# Side-chain replacements in an antibody against a bAvd family protein

The surface this antibody covers is mostly helical. An acidic stretch near the target's N-terminus lies beside an aromatic patch, and the helical region near its C-terminus presents lysines, arginines and glutamates. The target is a diversity-generating retroelement protein of the bAvd family, from Bacteroidota.

Target sequence: MRNFRAWDIYTDGMEFVKDIYLLTKELPKEEIYGLSSQIRRAVISIVNNMAEGAAKSSSKDFNRFLEMSLGSAFEVETLLKIIQDLDYGDTETIRQLIEKVKSLERRINAFIQKIKKEDINV

Starting antibody Fv: VH: QVQLVQSGAEVKKPGASVKVSCKAFGYTFTSYFIHWVRQAPGQGLEWVGWIFPKAGSTRYAQKFQGRVTMTRDTSISTAYMELSRLRSDDTAVYYCARGPDDSIFGPDSWGQGTMVTVSS VL: DIQMTQSPSSVSASVGDRVTIACQASQYVLAFLNWYQQRPGKAPQLLIYSADDLHSGVPSRFSGSGSGTDFTLTINSLQPEDFATYYCQQGIQSPRTFGGGTKLEIK

Backbone model:
Amino acid sequence: MRNFRAWDIYTDGMEFVKDIYLLTKELPKEEIYGLSSQIRRAVISIVNNMAEGAAKSSSKDFNRFLEMSLGSAFEVETLLKIIQDLDYGDTETIRQLIEKVKSLERRINAFIQKIKKEDINV
Amino acid sequence: QVQLVQSGAEVKKPGASVKVSCKAFGYTFTSYFIHWVRQAPGQGLEWVGWIFPKAGSTRYAQKFQGRVTMTRDTSISTAYMELSRLRSDDTAVYYCARGPDDSIFGPDSWGQGTMVTVSS
Amino acid sequence: DIQMTQSPSSVSASVGDRVTIACQASQYVLAFLNWYQQRPGKAPQLLIYSADDLHSGVPSRFSGSGSGTDFTLTINSLQPEDFATYYCQQGIQSPRTFGGGTKLEIK
Repeated sequence: MRNFRAWDIYTDGMEFVKDIYLLTKELPKEEIYGLSSQIRRAVISIVNNMAEGAAKSSSKDFNRFLEMSLGSAFEVETLLKIIQDLDYGDTETIRQLIEKVKSLERRINAFIQKIKKEDINV
Repeated sequence: QVQLVQSGAEVKKPGASVKVSCKAFGYTFTSYFIHWVRQAPGQGLEWVGWIFPKAGSTRYAQKFQGRVTMTRDTSISTAYMELSRLRSDDTAVYYCARGPDDSIFGPDSWGQGTMVTVSS
Repeated sequence: DIQMTQSPSSVSASVGDRVTIACQASQYVLAFLNWYQQRPGKAPQLLIYSADDLHSGVPSRFSGSGSGTDFTLTINSLQPEDFATYYCQQGIQSPRTFGGGTKLEIK
């Protein structure tokens, strides 16, 4: 059984969801159904895919969901860069959030690569 | 050469605070996690927490939550750990160690250690 | 928390011997398992990361294996400098946790 709830990728992902929600409160009201809605959906998908993948019986299926989690993290990074280019929010806050999501991407990728290595060697 | 140089030994009374510094050399300070790990005399290793200098984010072991603060000054490539409300069982060597920015693999290069002695 | 159980707690061996140290995690850690060497009075040094990958500059007589919950450090043809305490450490979650250590002593 995968005890995913305390894994760093999951707990850091959950904190990052909070960080993104706080950021979206600083965005212009016209973005409620635009950038705010898009980035909130994407950041939740990071952790939802980890949890769904952890429930899969096979490592191959687990990896498919981790790949979707990574894709959602790339989407959040892209949206943060758009937010940055539009000069929304505090500049240093956006820079730190971009670095946080890039770190999370590398950690998710480390899981993916290690699981792939084990599958090949079976 | 990767090197982490820590501040000198400290002797403290119960209830005081201690702040240990860790200056990094030979690599890009902001690209690696800094972990803090302690070792009581004759005992094993105990993780205290980490800081990611680029983002300023931290994670602390539950038993230190509320007593430990990890900070950094990126302009001088230095990390700090402050432990407050010291007790005699906080007596240990405190190590800083860098880890890859993926944080999964833990420390790869360690400082020399800082002995903190808490006695009445 | 993930408990890391090392066995044996100590071992006596001679130069040239082969030694095997076991580490068991109380929960699945994939392969996010490091091995450290600590000589008396010194800081720990990384030997093996990710269960089976040698850290830069570590002699090839050291090897690691395992995944999931059961891991092994093997030292082939012991040298005088290998007499130290060895720790495993899981990196999958916080707090990072270490095994209790295995002291390798000269016979």

All structures and outcomes here are computed, not measured, with each effect judged by comparing predicted interfaces. Residues are numbered sequentially along each chain, without an antibody numbering scheme. Each trial modifies the running best, initially the starting antibody, and is compared with it.

## Trial 1: light-chain R96H

Light-chain Arg96, in CDR-L3, forms a salt bridge with target Asp8. With histidine in its place, predicted affinity rises, and the variant becomes the running best.

His96 hydrogen-bonds to the same aspartate. A compact polar partner may fit here better than a long, charged one.

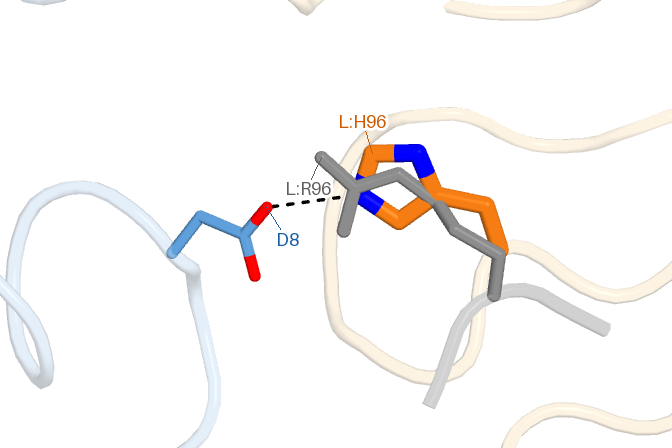
Light-chain R96H beside target Asp8, with the old side chain gray, the new one orange and the target blue. Each close-up shows one of several predicted models, with close polar atoms joined by dashes; the text counts only contacts that most of the models share.

## Trial 2: light-chain S94D

Aspartate replaces light-chain Ser94, a CDR-L3 residue that makes backbone and side-chain hydrogen bonds with target Asp8. Predicted affinity falls sharply, and serine stays.

The variant cannot be placed reliably on the target, so its contacts are unknown. Repulsion between the new carboxylate and target Asp8 is a plausible cause.

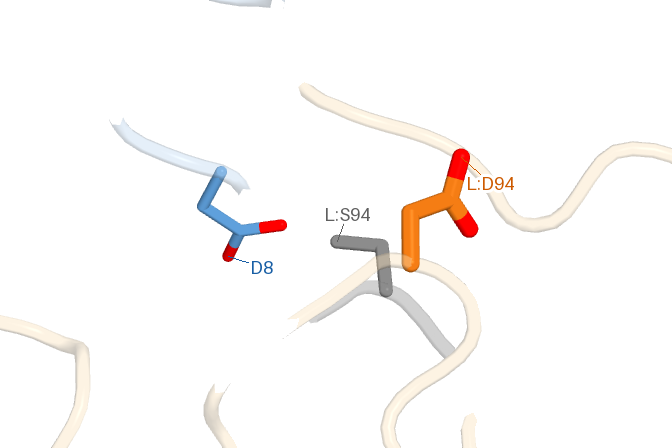
Light-chain S94D with target Asp8.

## Trial 3: heavy-chain A55R

In CDR-H2, heavy-chain Ala55 rests against target Glu99 and Lys100. Changing it to arginine lowers predicted affinity, so the running best stands.

Arg55 touches target Lys100 but no longer Glu99, and neighbouring heavy-chain Lys54 loses its backbone hydrogen bond to target Arg95. A bulky, positive side chain probably sits awkwardly against the target's lysine.

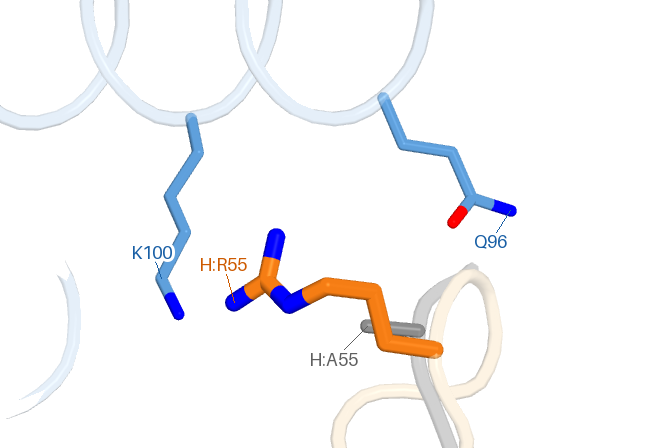
Heavy-chain A55R with target Gln96 and Lys100, the old binder overlaid on the new pose.

## Trial 4: heavy-chain S103V

This trial puts valine at heavy-chain Ser103, a CDR-H3 residue that only grazes target Arg107. Predicted affinity is essentially unchanged, and the replacement is not kept.

Val103 packs against that arginine while heavy-chain Asp102 ceases to, so one contact may simply offset the other.

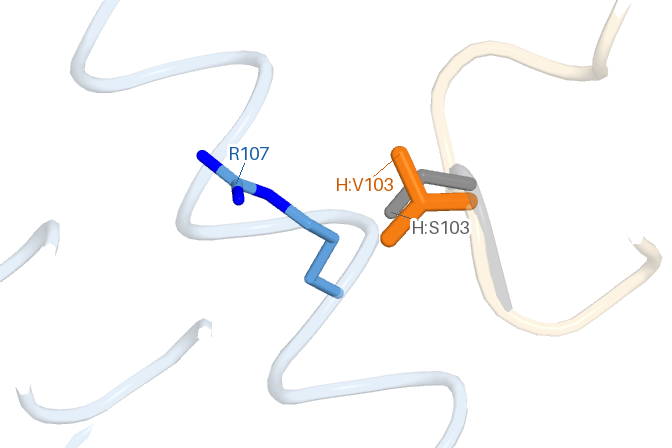
Heavy-chain S103V with target Arg107.

## Trial 5: light-chain S50A

Light-chain Ser50, in CDR-L2, lies against target Lys114 and hydrogen-bonds to it. With alanine here, predicted affinity holds about level, and the running best keeps serine.

Ala50 preserves the packing without the hydrogen bond, which suggests that the hydroxyl contributes little.

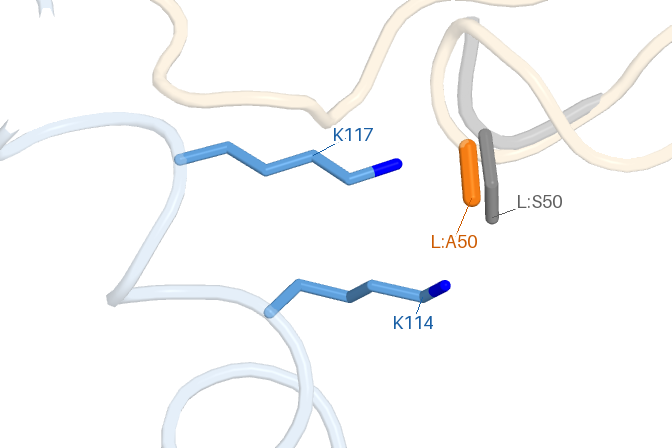
Light-chain S50A with target Lys114 and Lys117.

## Trial 6: heavy-chain A55K, light-chain L30W and S94N

Lysine replaces heavy-chain Ala55, which touches target Glu99 and Lys100. Tryptophan replaces light-chain Leu30, a CDR-L1 residue lying on target Phe111 and Ile115. Asparagine replaces light-chain Ser94, a hydrogen-bond partner of target Asp8. Together they bring a steep fall in predicted affinity, and none is carried forward.

The model finds no dependable arrangement for this complex. Each replacement adds bulk, so crowding is possible, but the loss cannot be assigned to any one of them.

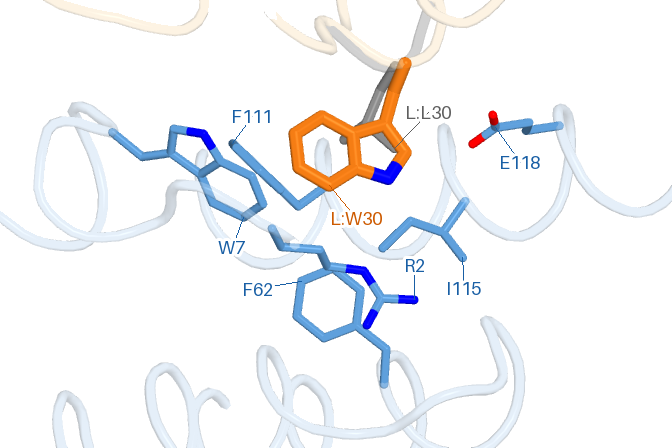
Light-chain L30W, overlaid on the earlier design's pose, with target residues including Trp7, Phe111 and Ile115.

## Trial 7: heavy-chain K54G

Heavy-chain Lys54, in CDR-H2, packs and forms a salt bridge with target Glu99, and makes a backbone hydrogen bond with target Arg95. Glycine removes its side chain entirely. Predicted affinity rises greatly, and K54G joins R96H in the running best.

Gly54 only brushes target Gln96 and Glu99, but contacts shift elsewhere. Heavy-chain Phe33 and Trp50 now meet target Arg107 and Asp12, respectively. Target Arg106 gains a backbone hydrogen bond with heavy-chain Ser31 and loses its salt bridge with heavy-chain Asp101. Heavy-chain Arg72 also no longer sits close to the like-charged target Arg95. A small, flexible residue may let the whole chain settle more comfortably.

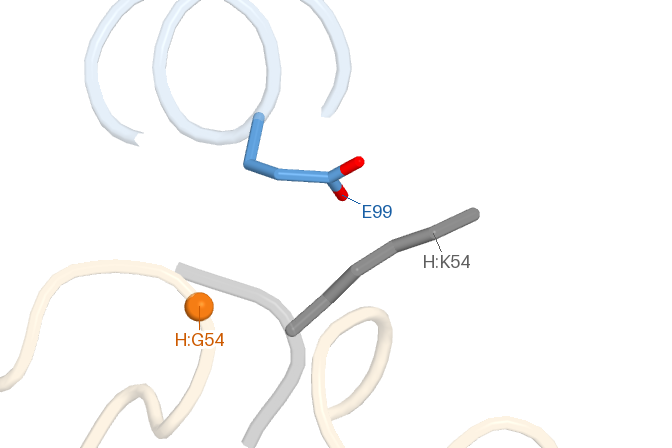
Heavy-chain K54G with target Glu99.

## Trial 8: heavy-chain A55E

Heavy-chain Ala55, now resting on target Lys100, becomes glutamate. The result is a large fall in predicted affinity, and alanine is retained.

Glu55 forms a salt bridge with that lysine and touches target Gln96, but it also approaches target Asp19, where repulsion may outweigh the gain. Since arginine also lowers predicted affinity, this position seems to prefer a small, neutral residue.

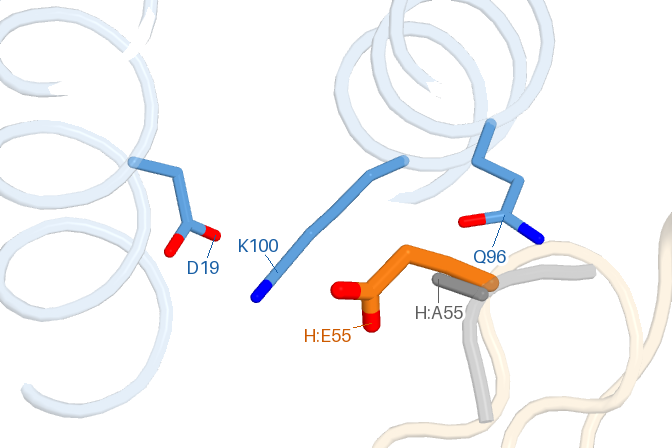
Heavy-chain A55E with target Asp19, Gln96 and Lys100.

## Trial 9: heavy-chain S103L, light-chain S50Q and S94A

Heavy-chain Ser103, now in marginal contact with target Ala110, becomes leucine. Light-chain Ser50, against target Lys114, becomes glutamine, and light-chain Ser94, hydrogen-bonded to target Asp8, becomes alanine. Predicted affinity rises, and all three enter the running best.

Leu103 has no consistent target contact. Gln50 keeps the packing and backbone hydrogen bond with target Lys114, while Ala94 keeps only the backbone bond with target Asp8. Elsewhere, heavy-chain Asp101 regains its salt bridge to target Arg106 and hydrogen-bonds to target Ser103, and heavy-chain Trp50 shifts from target Asp12 to Asp8. The benefit may be indirect, and no single replacement can be credited.

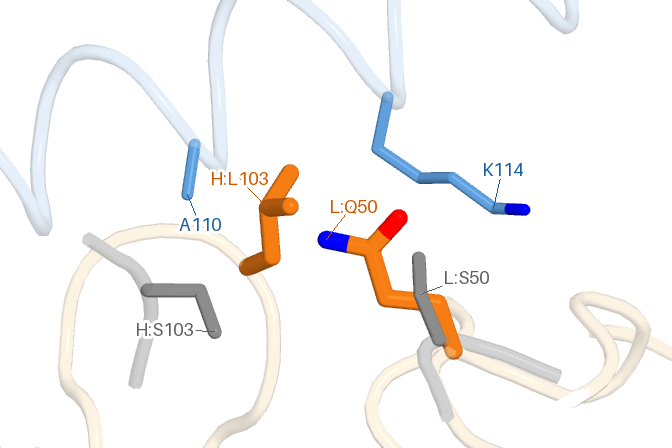
Light-chain S50Q and heavy-chain S103L with target Ala110 and Lys114.

## Trial 10: light-chain A31V

Light-chain Ala31, in CDR-L1, sits against target Lys114. When valine takes its place, predicted affinity falls, and the variant is set aside.

Val31 additionally reaches target Ile120, but light-chain Asp52 loses its salt bridge with target Lys117. The branched side chain may disturb the neighbouring loop's fit.

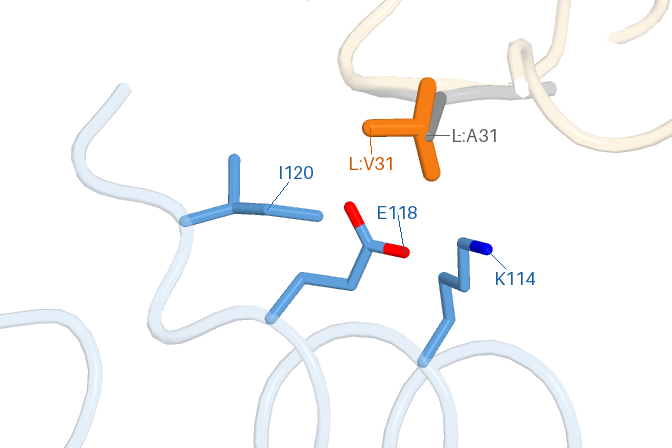
Light-chain A31V with target Lys114, Glu118 and Ile120.

## Trial 11: light-chain G91H

Histidine replaces light-chain Gly91, a CDR-L3 residue that scarcely reaches target Asp8. Predicted affinity drops, so glycine remains.

His91 makes no more contact than glycine does. Meanwhile, heavy-chain Trp50 leaves target Asp8, and heavy-chain Asp101 loses its bonds to target Ser103 and Arg106. The added bulk may displace the heavy-chain loops.

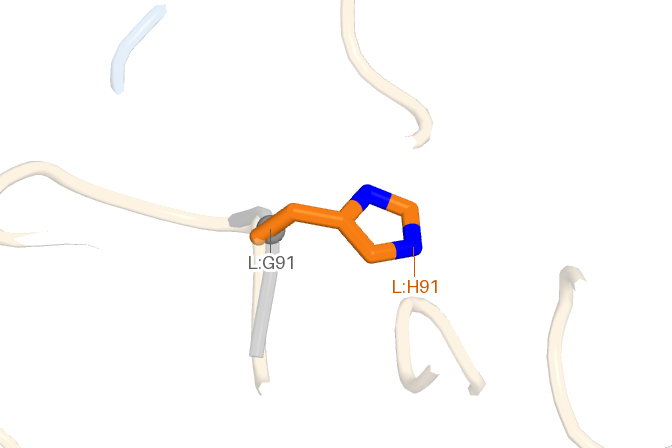
Light-chain G91H, with no target residue near enough to draw.

## Trial 12: light-chain H96K

Light-chain His96, hydrogen-bonded to target Asp8, is exchanged for lysine. Predicted affinity falls a long way, and the running best keeps histidine.

Lys96 forms a salt bridge with the aspartate, yet heavy-chain Trp50 loses contact with that residue, as does light-chain Gln93 with target Trp7. Both lysine and arginine trail histidine here, suggesting that shape matters more than charge pairing.

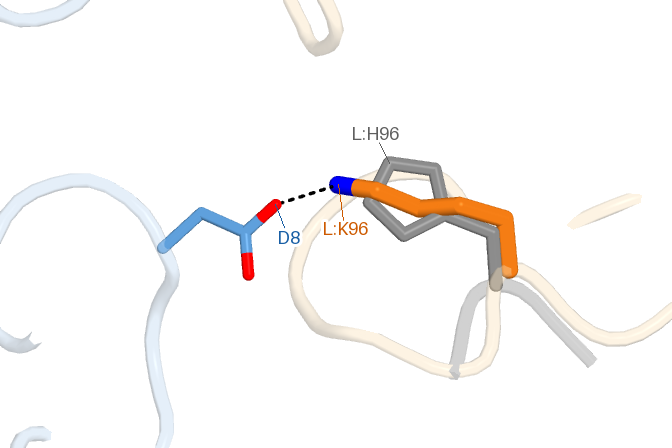
Light-chain H96K with target Asp8.

## Trial 13: heavy-chain F33Y

Heavy-chain Phe33, in CDR-H1, lies against target Arg107, and tyrosine adds a hydroxyl to its ring. This lowers predicted affinity and is not kept.

Tyr33 hydrogen-bonds to target Ser103 and Arg107 in place of the earlier packing, and heavy-chain Asp102 loses contact with target Arg106. The new bonds may not repay the lost packing and the cost of taking a hydroxyl out of water.

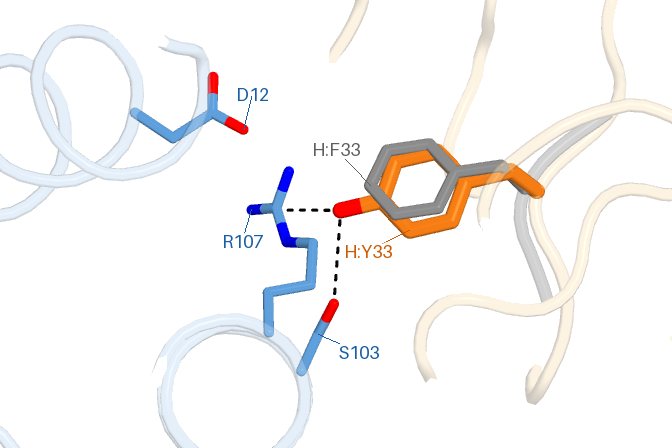
Heavy-chain F33Y with target Asp12, Ser103 and Arg107.

## Trial 14: light-chain I92F

Light-chain Ile92, in CDR-L3, nestles against target Trp7 and Phe111, and its backbone hydrogen-bonds to that of target Asp8. With phenylalanine, predicted affinity falls heavily, so isoleucine stays.

Phe92 still touches both aromatic residues, but the backbone bond disappears. So do the contacts of light-chain Gln27 with target Asn3 and light-chain Gln93 with target Trp7. The larger ring probably pushes the loop away from the target's N-terminal segment.

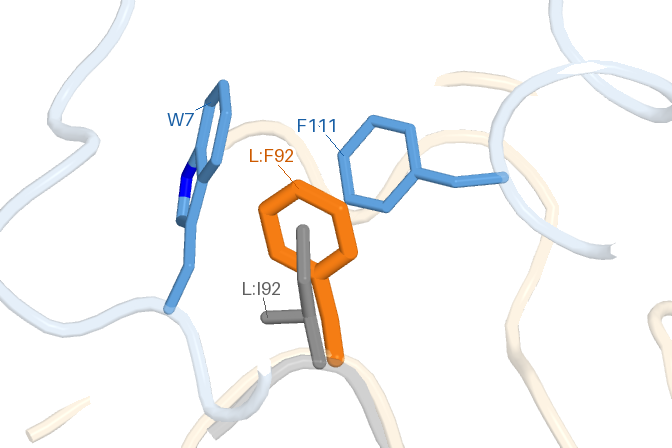
Light-chain I92F with target Trp7 and Phe111.

## The resulting design

The best design overall carries heavy-chain K54G and S103L with light-chain S50Q, S94A and R96H. Its modelled interface is confident, and its predicted affinity is far above that of the start.

Final sequence: VH: QVQLVQSGAEVKKPGASVKVSCKAFGYTFTSYFIHWVRQAPGQGLEWVGWIFPGAGSTRYAQKFQGRVTMTRDTSISTAYMELSRLRSDDTAVYYCARGPDDLIFGPDSWGQGTMVTVSS VL: DIQMTQSPSSVSASVGDRVTIACQASQYVLAFLNWYQQRPGKAPQLLIYQADDLHSGVPSRFSGSGSGTDFTLTINSLQPEDFATYYCQQGIQAPHTFGGGTKLEIK

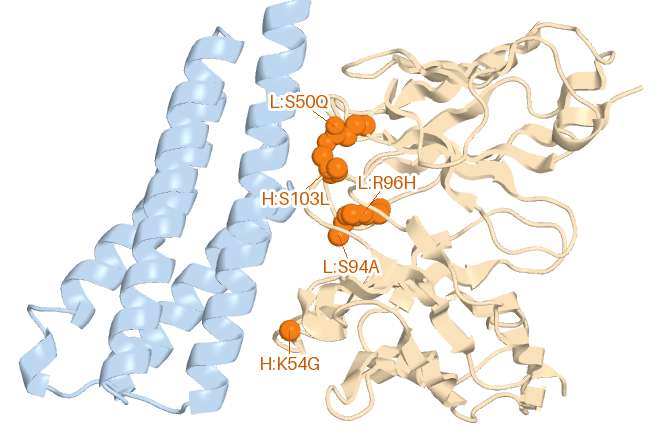
The whole final complex, with the target pale blue, the binder pale orange and side chains that differ from the start as orange spheres.

## What this target wants from a binder

Around target Asp8, the predictions favor light-chain His96 over lysine or arginine, supported by backbone hydrogen bonds from light-chain Ile92 and Ala94. The patch formed by target Trp7, Phe111 and Ile115 takes hydrophobic partners: light-chain Leu30, Phe32 and Ile92, and heavy-chain Phe105. Against target Arg107, phenylalanine is preferred to tyrosine at heavy-chain position 33.

The modelled salt bridges join heavy-chain Arg59 to target Asp12 and Glu15, heavy-chain Asp101 to target Arg106, light-chain Asp52 to target Lys114 and Lys117, and light-chain Asp53 to target Lys117. No trial replaces these binder residues.

The predictions also favor small side chains at heavy-chain positions 54 and 55 and light-chain positions 31 and 91. They argue against aspartate at light-chain 94 and phenylalanine at light-chain 92. On this surface, an added salt bridge or hydrogen bond is a poor trade when it disturbs the surrounding fit.